An aspartate ringed by other acidic side chains marked the site on this target, the ribonuclease VapC from a Candidatus Woesearchaeota archaeon. The binder was a nanobody of 122 residues.

Target sequence: MESKICLDTDVVVNFLRGNKQEAEFIRSKEESADLAITYITLFELYYGAYKSSKKKDNVEAISNFLNRIKILNFTEESTRKAGELLAKLEKEGNIIEFRDLLIGTIALVDNYSMKTGNIKHFSKIDGLKILT

Starting nanobody: QVQLAESGGGLVQAGGSLRLSCAASGRGFGPSSMGWFRQAPGKERDFVAGIGWDGGSTYYADSVKGRFTITRDNYKNTLYLQMDSLKPEDTAVYYCKGAYRDFAPLRSADVWGQGTLVTVSS

Backbone model:
């Protein structure tokens, strides 16, 4: 049975920069897990690439990475769930950054666990499993 | 980087009013909800008031409902808390809070101000 793991942007950036811990995590999971990112993460990756001094190289690195993973969509179902959750969190006085909300909700709706260094923020999303 | 700074605290007699301000520096507010919290001596930090992502929806703790009003001025990047009919139990350090996702490093963070003391004498 294949586990389903959604990678937050920080994990992907660290991997693309050659960080040993993230490389070991992704390599160990590529054969045994369904690895994905969201289109929110893809936007953040391209934004980072186009802001950098090495635009062409970084865009190519992203393209090569995309051959290895699945990209999760922002669907009607995840849109509805994100709206419900944001309204609930606001009413409870729980402040969450908008991109964290979207990334976590897309992963939640598609039944993905979340791999992230931003554990505290994704923990605000009820039902989302966060890999440590 | 965003930094939040509260002002407007002070000593006031019961029944009085104060207006707190929270100024955002750096890139300012984002399209995120914001809120006011308070911490009385020896207690946990409690929610006071929030303003929603749409900039119009407001939320209040039961203890302040009808007495406090939260507003937001996105042009000035300032969050306000109007506190009327103050009671001694409103004595606390008041904090504003937002949430941000920085790009370099790519990290989510809760951002708190340093706090402003409100003392309500009987």
């Amino acid at each position: 049975m294949e586990s389903k793991i959604c990678l937050d942007t920080d994990v992907v950036v660290n991997f693309l920069r050659g960080n040993k811990q993230e490389a070991e995590f992704i390599r160990s999971k590529e054969e045994s897990a369904d690895l994905a990112i969201t289109y929110i993460t893809l936007f953040e990756l391209y934004y980072g690439a186009y802001k950098s001094s090495k635009k062409k190289d970084n865009v190519e690195a992203i393209s090569n990475f995309l051959n290895r993973i699945k990209i999760l969509n922002f669907t009607e179902e995840s849109t509805r769930k994100a709206g419900e959750l944001l309204a609930k969190l606001e009413k409870e006085g729980n402040i969450i950054e908008f991109r964290d909300l979207l990334i976590g909700t897309i992963a939640l709706v598609d039944n993905y666990s979340m791999k992230t260094g931003n554990i505290k923020h994704f923990s605000k999303i009820d039902g989302l499993k966060i890999l440590t | 980087q965003v930094q939040l700074a509260e002002s407007g605290g002070g000593l006031v007699q019961a029944g009085g009013s104060l207006r707190l301000s929270c100024a955002a520096s750096g890139r300012g507010f984002g399209p995120s909800s914001m809120g006011w919290f308070r911490q009385a001596p020896g207690k946990e930090r409690d929610f006071v008031a929030g303003i929603g992502w749409d900039g119009g929806s407001t939320y209040y703790a039961d203890s302040v409902k009808g007495r406090f009003t939260i507003t937001r001025d996105n042009y000035k990047n300032t969050l306000y808390l109007q506190m009327d009919s103050l009671k001694p139990e409103d004595t606390a350090v008041y904090y504003c809070k937002g949430a941000y996702r920085d790009f370099a490093p790519l990290r989510s963070a809760d951002v708190w101000g340093q706090g402003t003391l409100v003392t309500v004498s009987s």

All structures here were computed, and every change in binding is a model's prediction rather than a measurement. Numbering runs sequentially along each chain and follows no antibody scheme.

The aspartate was the target's D100, which lay with D8 and E44 against the nanobody's CDR3. CDR1, CDR2 and the framework faced the target's stretch from L86 to I96. Each step made one mutation in the parent, the best design up to that point.

## Step 1: S33E

The S33E variant was dropped, as it was predicted to bind worse. The CDR1 serine had packed against the target's E90, and with glutamate there the model could not place the nanobody reliably. Repulsion between the two carboxylates was a plausible cause.

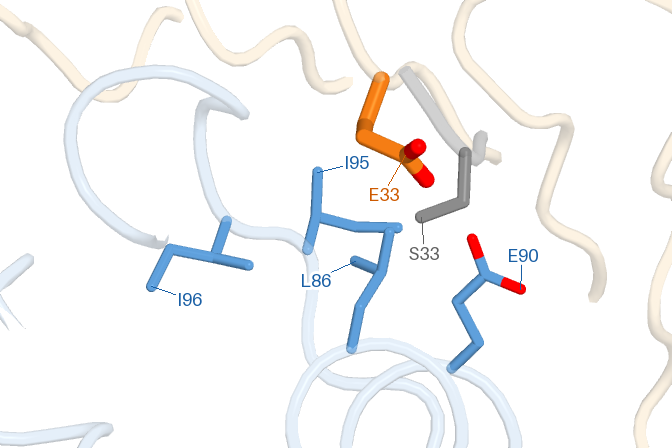
S33E is shown with the old side chain in gray, the new one in orange, and the target's L86, E90, I95 and I96 in blue. Throughout, dashed lines are the polar contacts of just the one model drawn; a bond that most other predictions lack is treated as absent in the text.

## Step 2: A99V

The short version for A99V was that binding likely did not change, so the parent stayed. Valine at this CDR3 position rested on the target's I95, I96 and E97, as alanine had. Nearby contacts shifted, with the nanobody's S57 replacing Y59 as a hydrogen-bond partner of the target's E90, but the extra bulk brought no apparent benefit.

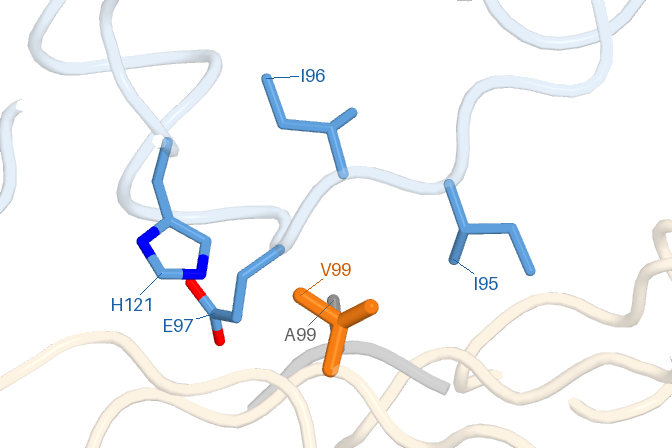
A99V is shown with the target's I95, I96, E97 and H121.

## Step 3: S33M

Computed against the parent, S33M came out positive for binding and was carried forward. Methionine kept serine's contact with the target's E90 and also reached I95, while the nanobody's S32 gained a hydrogen bond to the backbone of the target's F98. A long, uncharged side chain probably suited this spot because it could cover the isoleucine without repelling the glutamate.

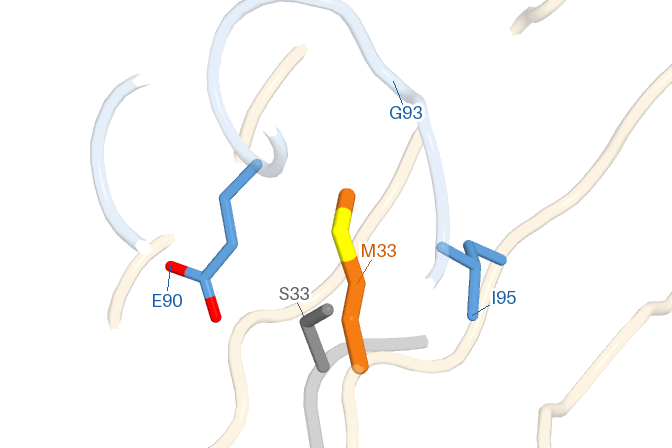
S33M is shown with the target's E90, G93 and I95.

## Step 4: M33D

Predicted affinity after M33D stood below that of the parent. Methionine had bridged the target's E90 and I95, whereas aspartate left the complex without a dependable model. Both acids had now fared poorly here, suggesting that the trouble was negative charge beside E90, whatever the side chain's length.

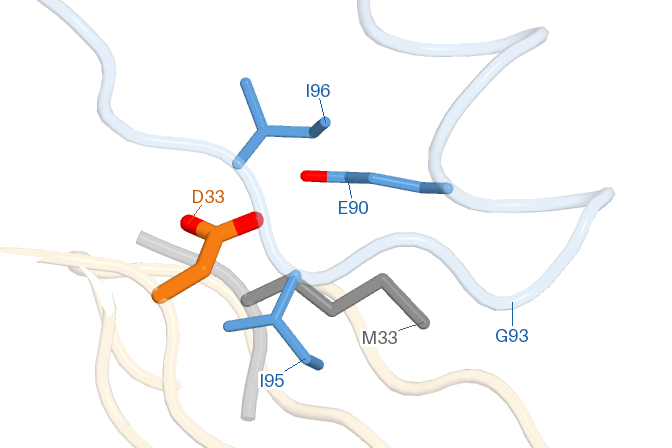
M33D is shown with the target's E90, G93, I95 and I96.

## Step 5: G35S

The G35S variant's engagement with the target likely faded sharply. This CDR1 glycine had only grazed the target's I95, and serine gave no trustworthy binding arrangement. So light a contact did not explain the loss, though glycine may have left room that even a small side chain would crowd.

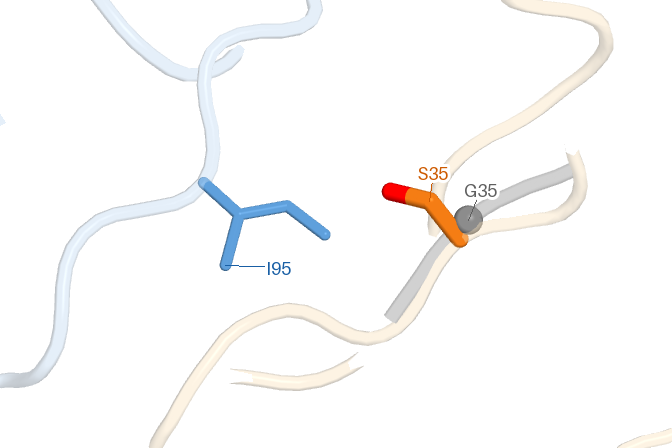
G35S is shown with the target's I95.

## Step 6: L106H

The L106H variant brought no predicted gain or loss and was set aside. Leucine in CDR3 had lain against the target's T9 and D10. Histidine added V13 and a backbone hydrogen bond to N118, but the nanobody's R101 and F103 stopped packing on the target's E44. These changes may have roughly cancelled.

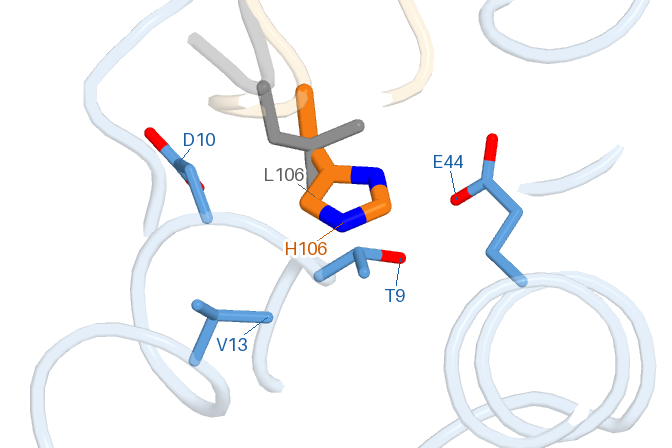
L106H is shown with the target's T9, D10, V13 and E44.

## Step 7: R101F

The short version for R101F was that binding likely became far worse. This CDR3 arginine had formed salt bridges with the target's D8, E44 and D100, along with a hydrogen bond to T9, despite lying near the target's positive R99. With phenylalanine, no convincing complex emerged. A nonpolar ring presumably left the clustered carboxylates with nothing to balance their charge.

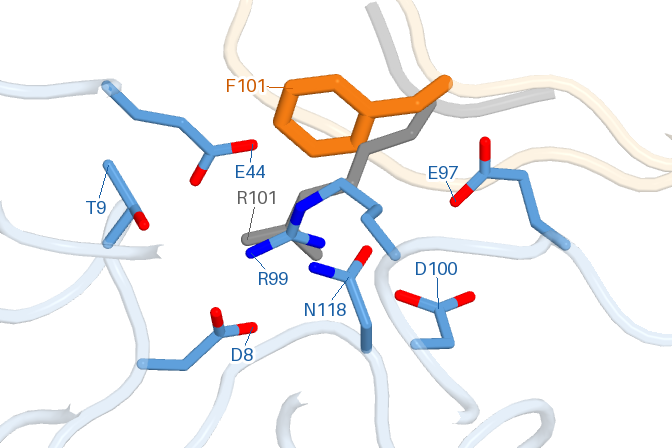
R101F is shown with the target's D8, T9, E44, E97, R99, D100 and N118.

## Step 8: L106Y

In the computed comparison with the parent, L106Y was positive for binding, and it joined S33M in the design. Tyrosine kept leucine's contacts with the target's T9 and D10 and, like histidine, added V13 and a backbone hydrogen bond to N118. It also packed on the target's E44 and hydrogen-bonded to that residue's backbone.

The nanobody's R101 and F103 again gave up packing on E44, and its F37 left the target's I95. Tyrosine's longer reach may have made the difference, since it took up E44 itself as histidine had not.

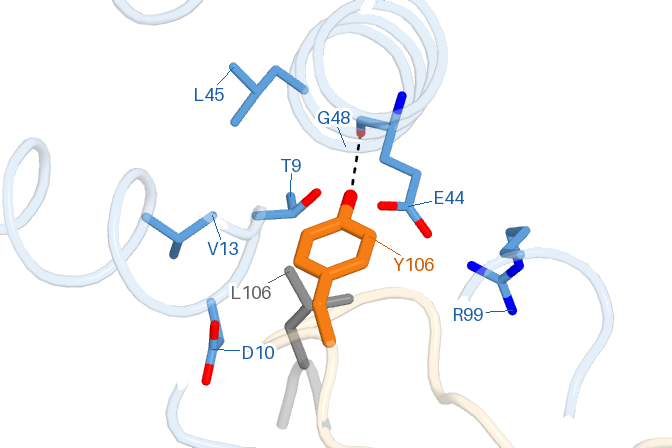
L106Y is shown with the target's T9, D10, V13, E44, L45 and G48.

## Step 9: F103V

Predicted affinity after F103V stood about level with that of the parent, which was retained. Phenylalanine in CDR3 had touched the target's Y47 and R99, and valine kept Y47 while exchanging R99 for K51. A few contacts were added elsewhere. The aromatic ring therefore seemed dispensable at this position.

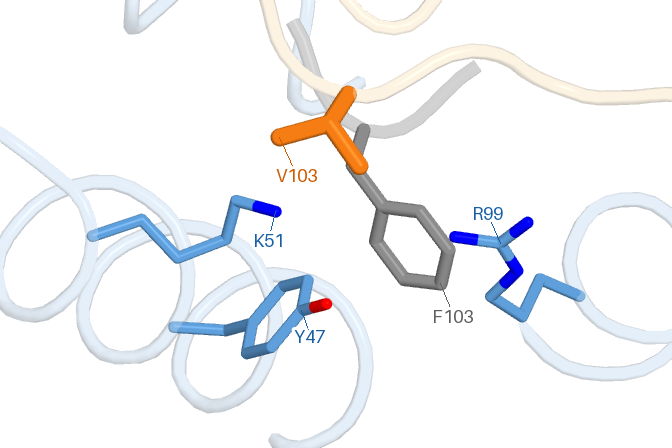
F103V is shown with the target's Y47, K51 and R99.

## Step 10: S108N

The S108N variant's modelled engagement with the target weakened greatly. The CDR3 serine had hydrogen-bonded to the target's D100 and, through backbone bonds, to N118 and H121. Asparagine kept the D100 and N118 bonds and pressed against D100, but the H121 bond disappeared, as did the backbone bond between the nanobody's Y106 and the target's N118. The larger side chain may have pushed the loop out of register, a cost that new packing elsewhere did not offset.

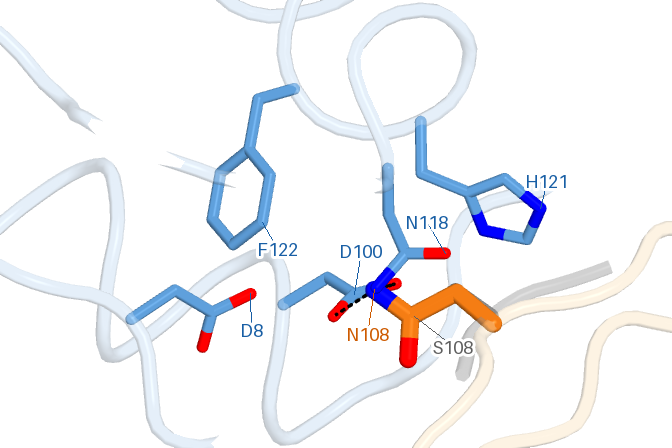
S108N is shown with the target's D8, D100, N118, H121 and F122.

## Step 11: Y106N

The Y106N variant was expected to bind worse and was dropped. Of tyrosine's contacts, asparagine retained only the packing on the target's T9 and the backbone bond to N118. It was probably too short to cover D10, V13 and E44.

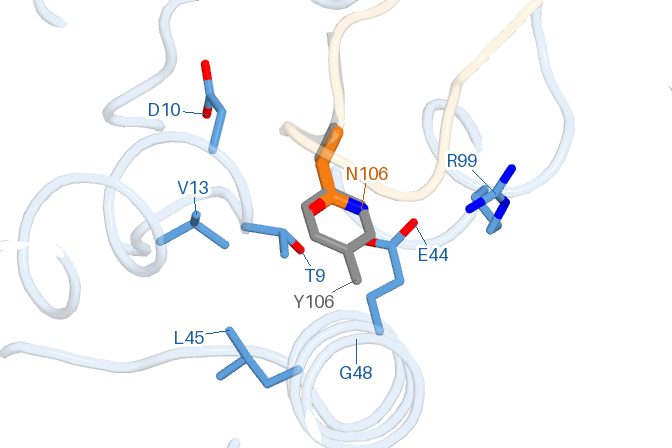
Y106N is shown with the target's T9, D10, V13 and E44.

## Step 12: P105Y

For P105Y, the short version was likely worse binding. Proline and tyrosine alike merely brushed the target's D10, so the effects lay elsewhere in CDR3. The nanobody's R107 gained a salt bridge to D10, but its R101 lost hydrogen bonds to the target's T9 and R99. Proline's rigidity may have helped hold the loop in shape.

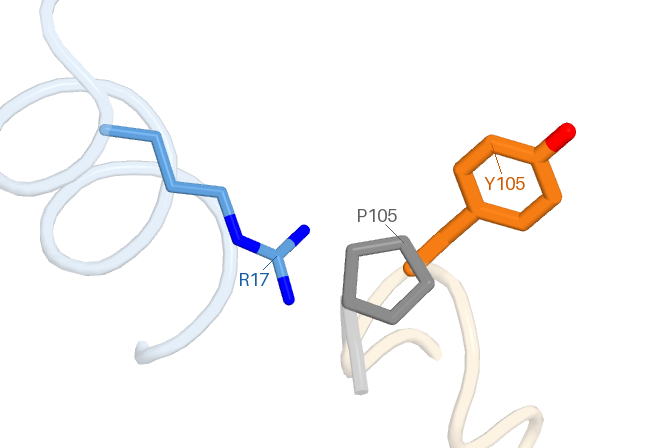
P105Y is shown with the target's R17.

## Step 13: D110V

Set against the parent, D110V was computed to be negative for binding. This CDR3 aspartate had made a salt bridge with the target's K124 and a backbone hydrogen bond with H121. Valine only packed on H121. This lysine-bearing edge of the site appeared to favor an acidic partner.

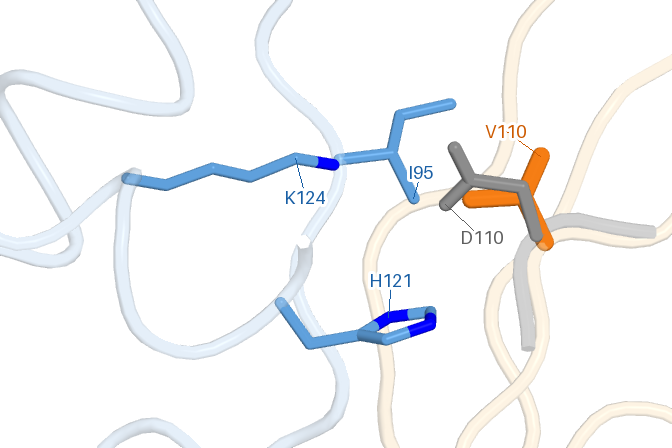
D110V is shown with the target's I95, H121 and K124.

## Step 14: P105L

Affinity after P105L was predicted to fall below the parent's. Leucine, like proline, scarcely met the target's D10. As with tyrosine, the nanobody's R107 paired with D10 while its R101 lost hydrogen bonds to the target's T9 and R99, and this time the salt bridge to D8 went too. The similar response to two different side chains pointed to the loss of proline itself.

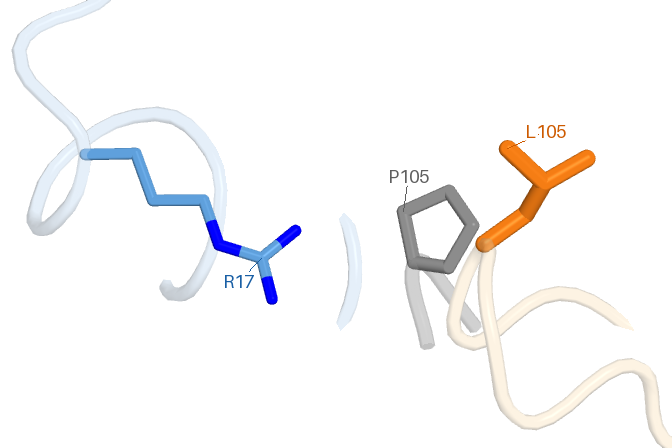
P105L is shown with the target's R17.

## Step 15: Y106R

The Y106R variant's hold on the target likely weakened a great deal. Arginine reproduced most of tyrosine's contacts, including the hydrogen bonds with the target's E44 and N118, but no longer packed on E44. It formed no salt bridge despite the nearby acids. A flexible, charged chain may have been a poor substitute for the ring, although the contacts did not account for so large a drop.

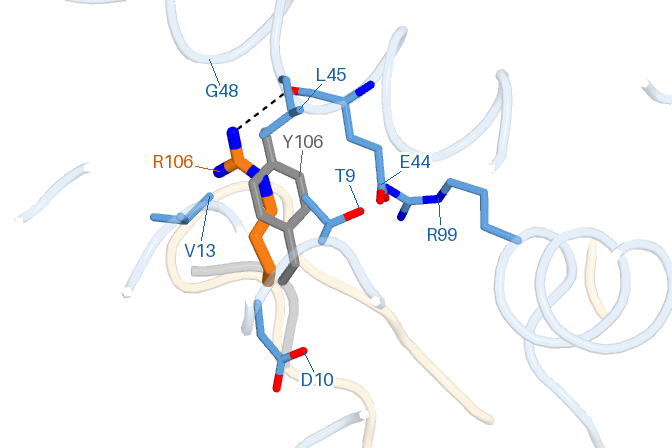
Y106R is shown with the target's T9, D10, V13, E44 and R99.

## Step 16: A109F

The A109F variant was a keeper, predicted to bind better, and became the parent. Alanine in CDR3 had made a backbone hydrogen bond with the target's H121, which phenylalanine only skimmed. Meanwhile the nanobody's F37 and A99 regained packing on the target's I95. The benefit may have been indirect, but the contacts left it unexplained, since F37 had also returned to I95 in variants that did not improve.

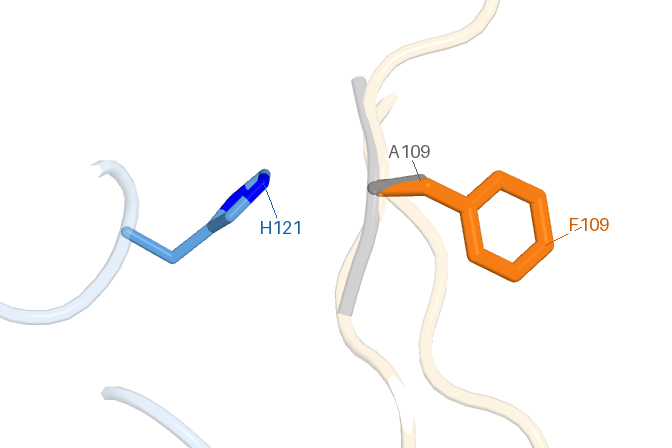
A109F is shown with the target's H121.

## Step 17: R101P

In short, R101P likely made binding far worse. Arginine had still been paired with the target's D8, E44 and D100, and proline yielded no credible placement of the nanobody. Proline, like phenylalanine, offered neither a positive charge nor side-chain hydrogen bonds, which probably explained both results.

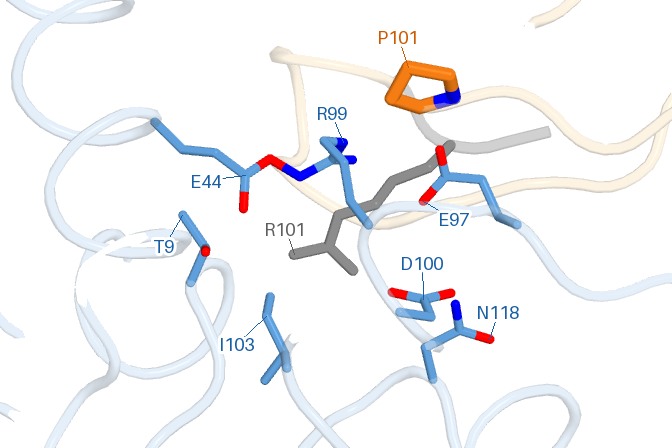
R101P is shown with the target's T9, E44, E97, R99, D100 and N118.

## What the target wanted

The best design overall was S33M/L106Y/A109F. It was predicted to bind far better than the starting nanobody, with moderate confidence in the modelled interface.

Final nanobody: QVQLAESGGGLVQAGGSLRLSCAASGRGFGPSMMGWFRQAPGKERDFVAGIGWDGGSTYYADSVKGRFTITRDNYKNTLYLQMDSLKPEDTAVYYCKGAYRDFAPYRSFDVWGQGTLVTVSS

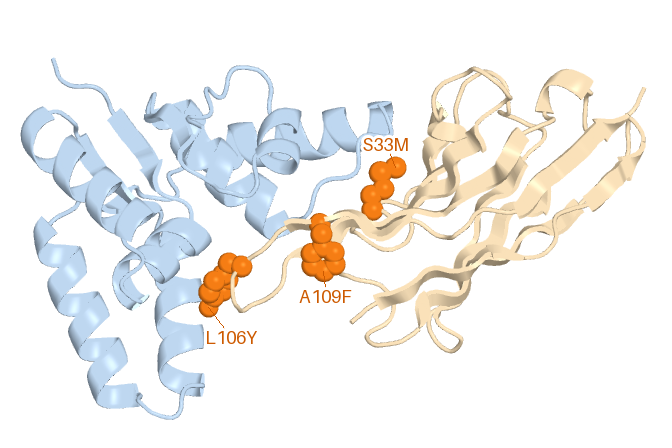
The whole final complex is shown with the target in pale blue, the nanobody in pale orange, and the side chains that differ from the start as orange spheres.

The predictions favored a CDR3 that placed arginine at 101 among the target's D8, E44 and D100, and aspartate at 110 beside the target's K120 and K124. Between them, they favored proline at 105, apparently for loop shape, tyrosine at 106 to span the target's T9, D10, V13 and E44, and a small serine at 108 against its D100, N118 and H121. Phenylalanine was preferred to alanine at the nanobody's 109 for unclear reasons, while its positions 99 and 103 tolerated valine.

In CDR1, the predictions favored methionine at 33, reaching across the target's E90 and I95, and glycine at 35. They argued against acids at the nanobody's 33, added bulk at 35 or 108, nonpolar replacements at 101 or 110, removal of the proline at 105, and asparagine or arginine at 106.